The starting design is an 82-residue minibinder built on β-strands, and its target is YjcQ, an uncharacterized protein from Bacillus subtilis. As modelled, it has no well-defined way of sitting on the target. All structures here are computed rather than measured, as is every verdict on whether a change helps binding, harms it or leaves it alone.

Target sequence: MNKDKLRYAILKEIFEGNTPLSENDIGVTEDQFDDAVNFLKREGYIIGVHYSDDRPHLYKLGPELTEKGENYLKENGTWSKAYKTIKEIKDWIK

Starting design: GKETKVQFELAPTRKGRIFVVVKIDNVLYSVSLKPGETSKLGDVTVKLISATKKEITVKINDKEYTLKFKDGHAVVEVIYNQ

Each design alters the parent sequence, meaning the best one found up to that point.

## Design 1: F8→W

F8→W, in the binder's first strand, is predicted to weaken binding. Neither version settles on the target, so contacts cannot explain the cost of the larger ring. F8 stays.

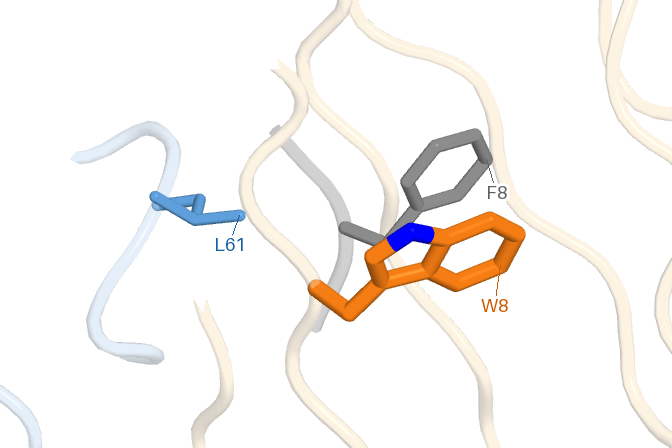
F8→W near target L61, with the old side chain gray, the new one orange and the target's residues blue. Each close-up shows one of several predicted models, with close polar atoms joined by dashes; the text goes by what most predictions agree on, which may be fewer bonds.

## Design 2: R14→Y

The loop change R14→Y also weakens predicted binding and is dropped. A flexible, positive side chain becomes a neutral aromatic one, but the binder's placement remains too uncertain to suggest a cause.

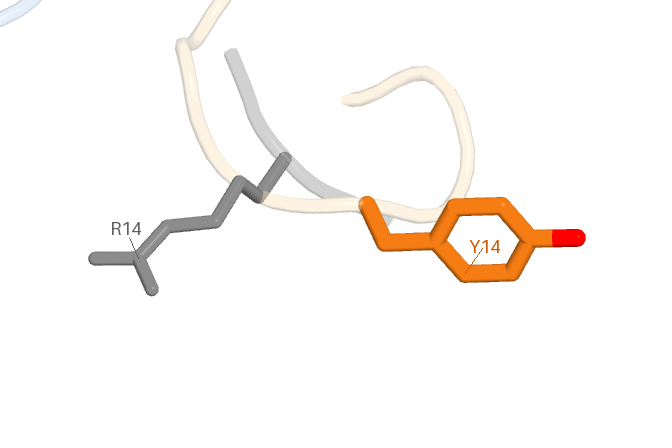
R14→Y, with the old binder overlaid on the new pose and no target residue close enough to draw.

## Design 3: V21→L, L28→I and S30→H

Together, V21→L in the second strand and L28→I and S30→H in the third are predicted to strengthen binding greatly. The binder now adopts a definite pose: its L21 lies against target H50 and Y59, its I28 against target L61 and G62, and its H30 against target H50. The new side chains plausibly form a surface that complements these aromatic and nonpolar groups, though none can be credited separately. All three enter the parent sequence.

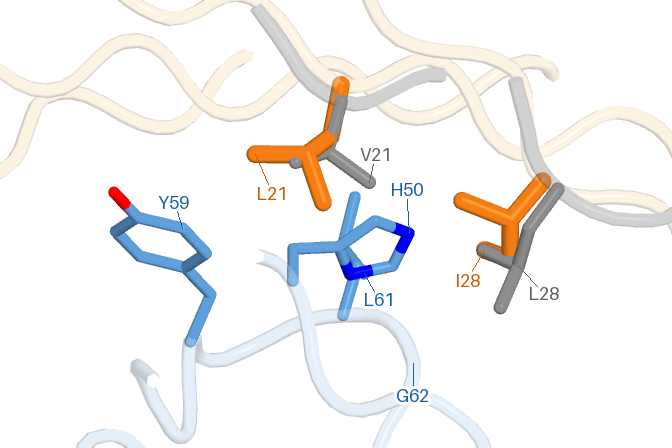
V21→L and L28→I with target H50, Y59, L61 and G62.

## Design 4: T13→N

T13→N, in the first strand, is predicted to weaken binding sharply. The threonine only grazes target S52 and D53, yet with asparagine the pose becomes uncertain. Such light contacts explain little; β-branched threonine may simply support the strand better. It is retained.

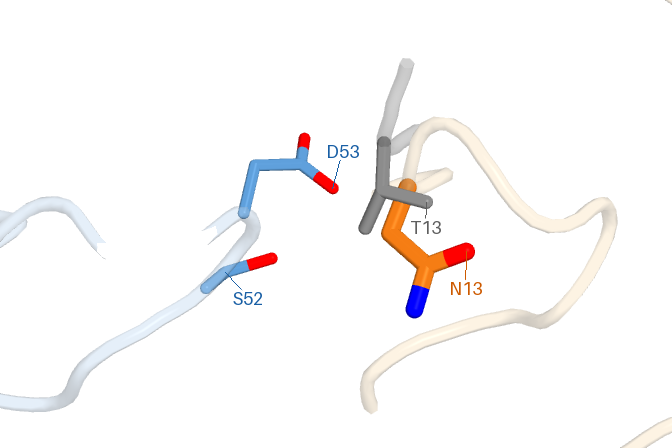
T13→N beside target S52 and D53.

## Design 5: D71→G and H73→I

Modelled binding is far weaker with the loop changes D71→G and H73→I, and neither is kept. Binder H73 rests on target P20 and Y59 in the parent, while D71 has no consistent partner. The new design has no reliable placement, perhaps because the ring is gone or because glycine loosens the loop.

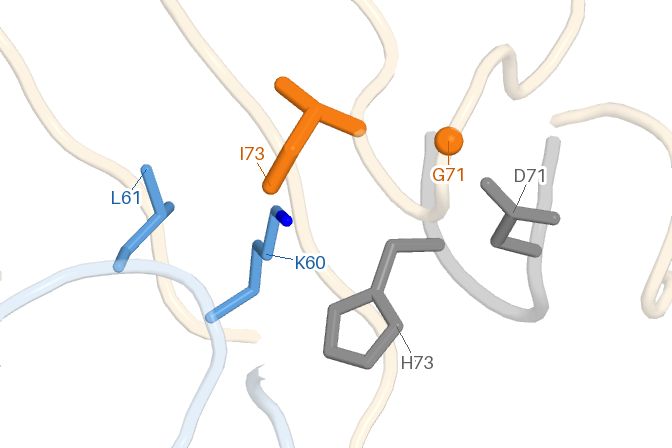
H73→I and D71→G with target K60 and L61, the old binder overlaid on the new pose.

## Design 6: A11→W

A11→W is predicted to weaken binding. This first-strand alanine touches target Y59, and tryptophan reaches target P20 as well. However, binder Q7 and E9 lose their packing against target L61 and Y59 respectively, and binder R14 shifts its salt bridge from target E30 to D53. The bulky ring seems to gain its contact by disturbing others, and A11 stays.

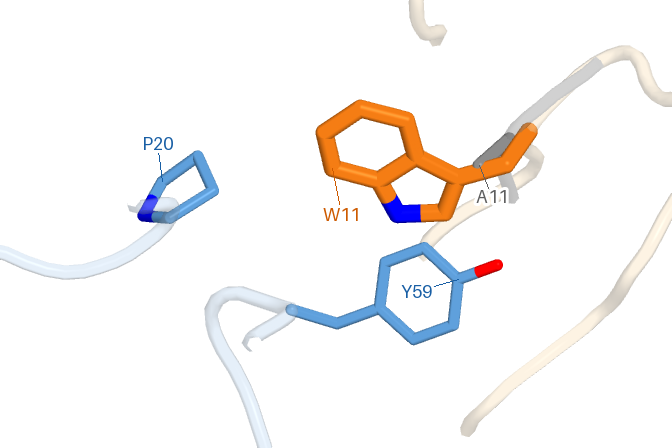
A11→W with target P20 and Y59.

## Design 7: E9→F and R14→H

Combining E9→F with R14→H greatly weakens predicted binding. In the parent's first strand, E9 lies along target Y59, K60 and L61 and hydrogen-bonds to the backbone of the last two. Binder R14 forms a salt bridge with target E30, and its backbone bonds to target D53. Phenylalanine's side chain cannot make glutamate's hydrogen bonds and histidine is mostly uncharged, so either could explain why the pose is lost. Both are discarded.

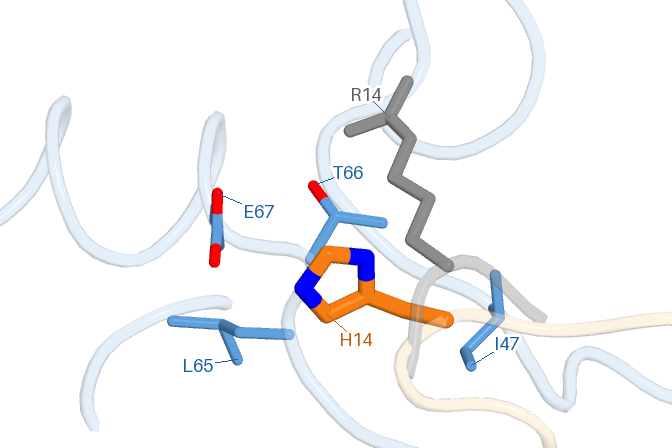
R14→H with target I47, L65, T66 and E67, the old binder overlaid on the new pose.

## Design 8: I28→H

With I28→H, binding is expected to weaken. Histidine exchanges isoleucine's packing against target L61 and G62 for a hydrogen bond to the L61 backbone, while binder Q7, A11 and L21 also lose contacts. Nonpolar fit appears to be worth more here than the polar bond, and I28 remains.

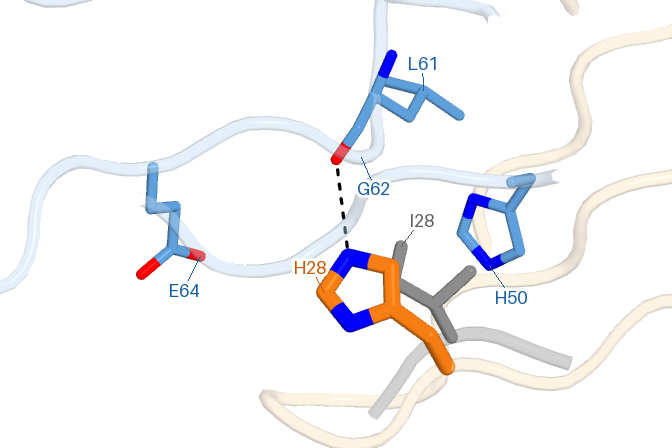
I28→H with target H50, L61, G62 and E64.

## Design 9: R14→W

R14→W is predicted to weaken binding severely and is set aside. Arginine pairs with target E30 and lies against D53, despite the like charge of target R55 nearby. With tryptophan no clear pose emerges, suggesting that a rigid, neutral ring suits this charged patch poorly.

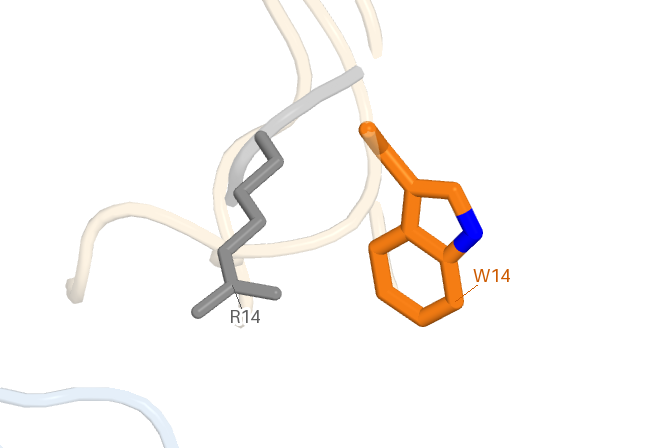
R14→W, with the old binder overlaid on the new pose and no target residue within drawing range.

## Design 10: L21→R

Computed binding becomes much weaker with L21→R. Leucine sits against the rings of target H50 and Y59, whereas arginine leaves the binder without a settled position. Burying a charge there is probably costly, and L21 is kept.

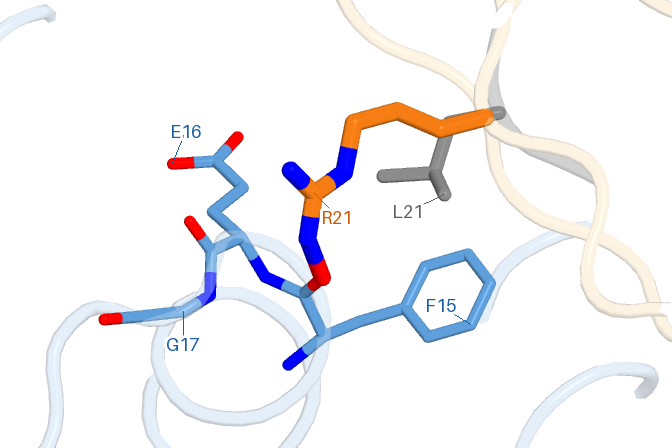
L21→R with target F15, E16 and G17, the old binder overlaid on the new pose.

## Design 11: Q7→S, L21→F and H30→S

The combination of Q7→S, L21→F and H30→S is predicted to weaken binding greatly. In the parent, first-strand Q7 meets target L61, L21 meets target H50 and Y59, and H30 also meets H50. The serines may be too short, or phenylalanine too bulky, but the resulting pose is too uncertain to tell. None is carried forward.

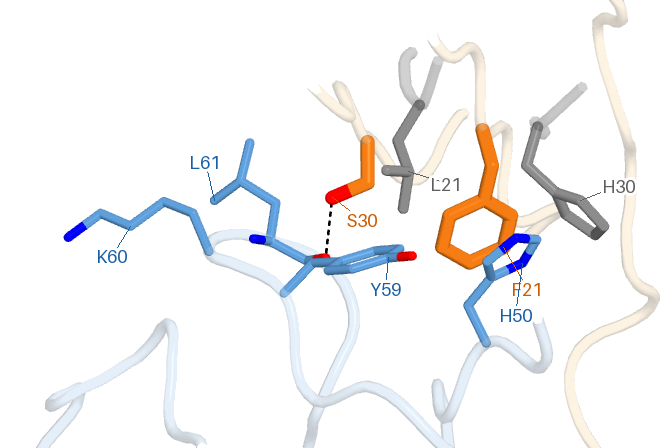
L21→F and H30→S with target H50, Y59, K60 and L61.

## Design 12: I56→V

I56→V, in the sixth strand, is predicted to strengthen binding and joins the parent sequence. Neither isoleucine nor the smaller valine holds a contact with the target, and binder H73 stops touching target Y59. The contacts do not explain the gain.

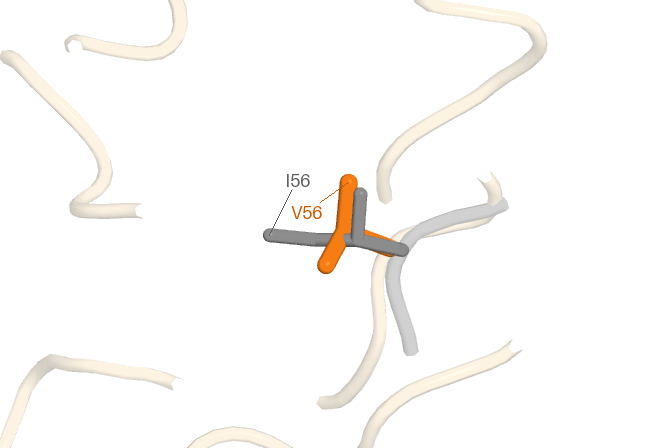
I56→V, with no target residue near enough to show.

## Design 13: T13→N and R14→K

Pairing T13→N with R14→K makes predicted binding far weaker, and the parent stands. Locally little differs: asparagine still brushes target S52 and D53, and lysine keeps arginine's packing and backbone bond to D53. Farther away, binder L21 loses target H50 and binder I28 loses target G62, suggesting a shifted fit. Asparagine is the likelier cause, given design 4.

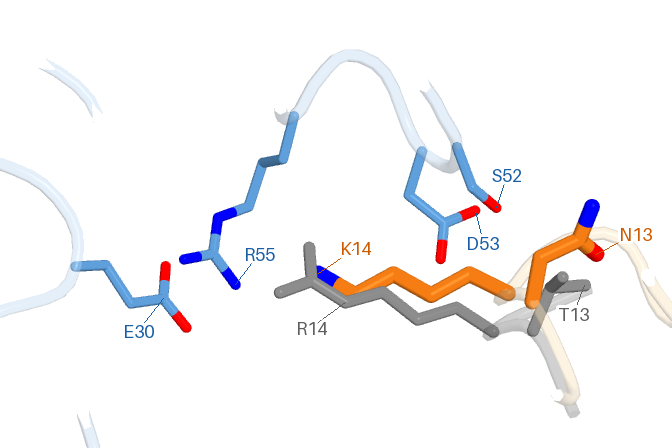
R14→K and T13→N with target E30, S52, D53 and R55.

## Design 14: F19→V

F19→V, in the second strand, is predicted to strengthen binding slightly. Phenylalanine spans target H50, S52 and Y59, while valine reaches only H50; binder Q7 and L21 also lose contacts. These losses do not account for the improvement, though valine's preference for strands might contribute. V19 is carried forward.

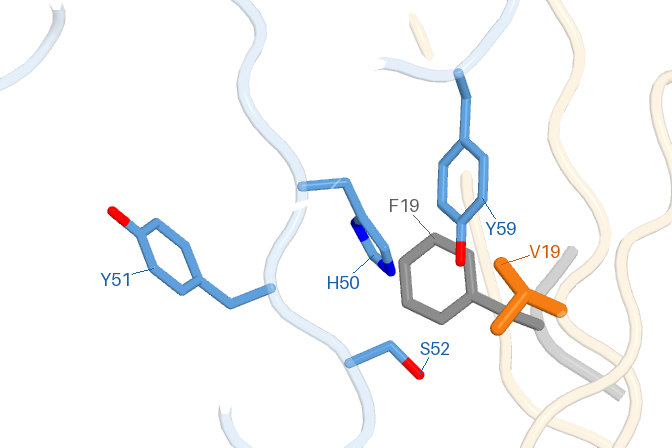
F19→V with target H50, Y51, S52 and Y59.

## Design 15: A11→M and T13→Y

Binding is expected to weaken sharply with A11→M and T13→Y. The parent's A11 touches target Y59 and its T13 skims target S52 and D53. Enlarging both leaves no dependable pose, possibly because this stretch of the first strand has little room. Neither change is adopted.

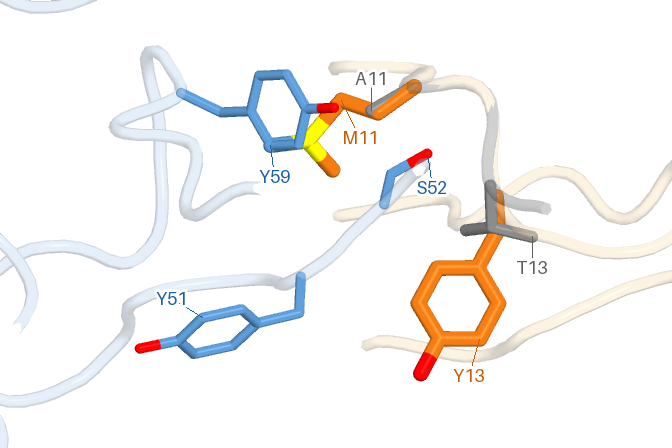
T13→Y and A11→M with target Y51, S52 and Y59, the old binder overlaid on the new pose.

## Design 16: R14→K

On its own, R14→K leaves predicted binding essentially unchanged, so R14 stays. Lysine, likewise long and positive, preserves both the packing and the backbone hydrogen bond to target D53. This tolerance points further toward T13→N as the problem in design 13, although the parent now differs at position 19.

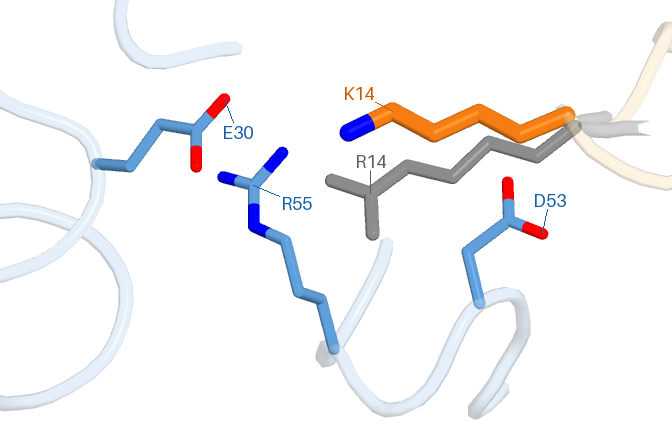
R14→K with target E30, D53 and R55.

## Design 17: S32→E and V75→F

S32→E in the third strand and V75→F in the eighth are predicted to strengthen binding greatly. Where serine has no lasting contact, the longer glutamate hydrogen-bonds to target S52. Where valine scarcely reaches target K60, phenylalanine lies against both P20 and K60, whose ring and hydrocarbon stem suit an aromatic partner. Binder Q7, V19 and L21 pick up target L61, Y59 and H50 respectively, while binder A11 leaves Y59 and H73 leaves K60. Either change or both may drive the gain, and both join the parent sequence.

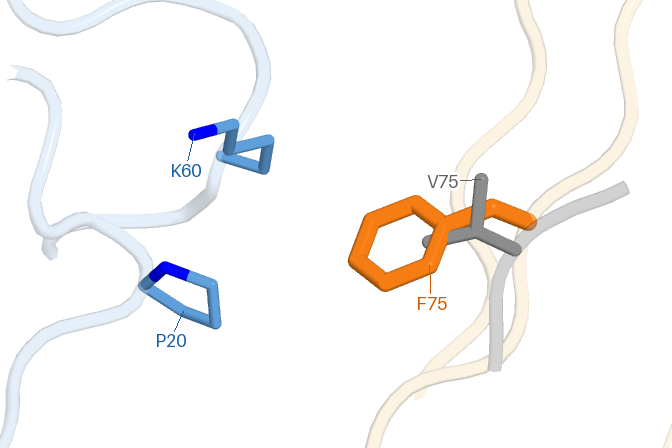
V75→F with target P20 and K60.

## Design 18: E9→Y, K23→M and H30→W

Introducing E9→Y, K23→M and H30→W weakens modelled binding by a wide margin. Tyrosine still meets target K60 and L61 but loses glutamate's hydrogen bonds to their backbone and its contact with Y59. In the second strand, methionine only grazes target L61, which lysine lies against, while tryptophan keeps histidine's contact with target H50. The lost hydrogen bonds are a plausible cause, though not an isolated one. The parent is retained.

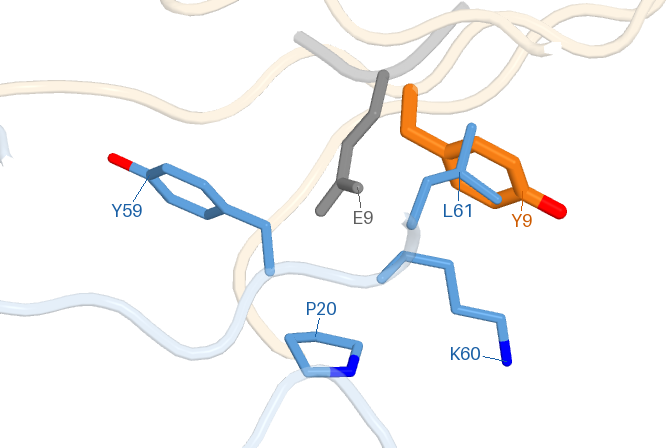
E9→Y with target P20, Y59, K60 and L61.

## What the target asks of a binder

The best overall is design 17, carrying F19→V, V21→L, L28→I, S30→H, S32→E, I56→V and V75→F. It has a confidently modelled interface and is predicted to bind far more strongly than the starting design.

Final sequence: GKETKVQFELAPTRKGRIVVLVKIDNVIYHVELKPGETSKLGDVTVKLISATKKEVTVKINDKEYTLKFKDGHAFVEVIYNQ

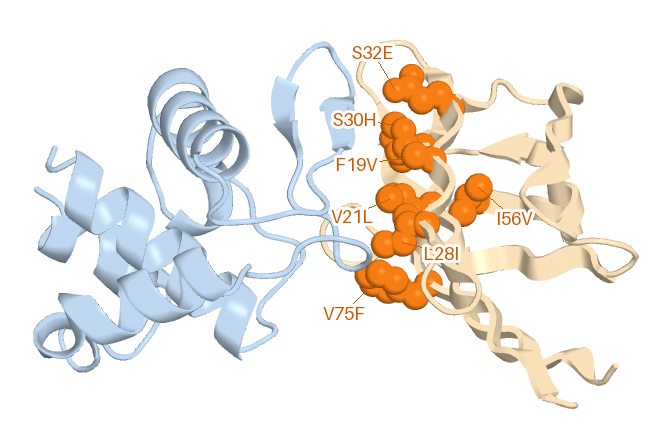
The final complex, with the target pale blue, the binder pale orange and side chains that differ from the start as orange spheres.

The predictions favor moderately sized nonpolar side chains at binder positions 19, 21 and 28, with histidine at 30, together covering target H50, Y59 and G62. Binder Q7 and K23 add packing against target L61, and rings at binder 73 and 75 cover target P20, Y59 and K60. For polar contacts, they favor glutamate at binder 9 to bond with the backbone of target K60 and L61, glutamate at 32 to reach target S52, and arginine or lysine at 14 beside target D53, where arginine can also pair with target E30.

They disfavor arginine at binder 21, histidine at 28, asparagine at 13, bulk at 11 and aromatic side chains at 14. Aromatic replacements for binder E9 also look best avoided, though they appear only alongside other changes.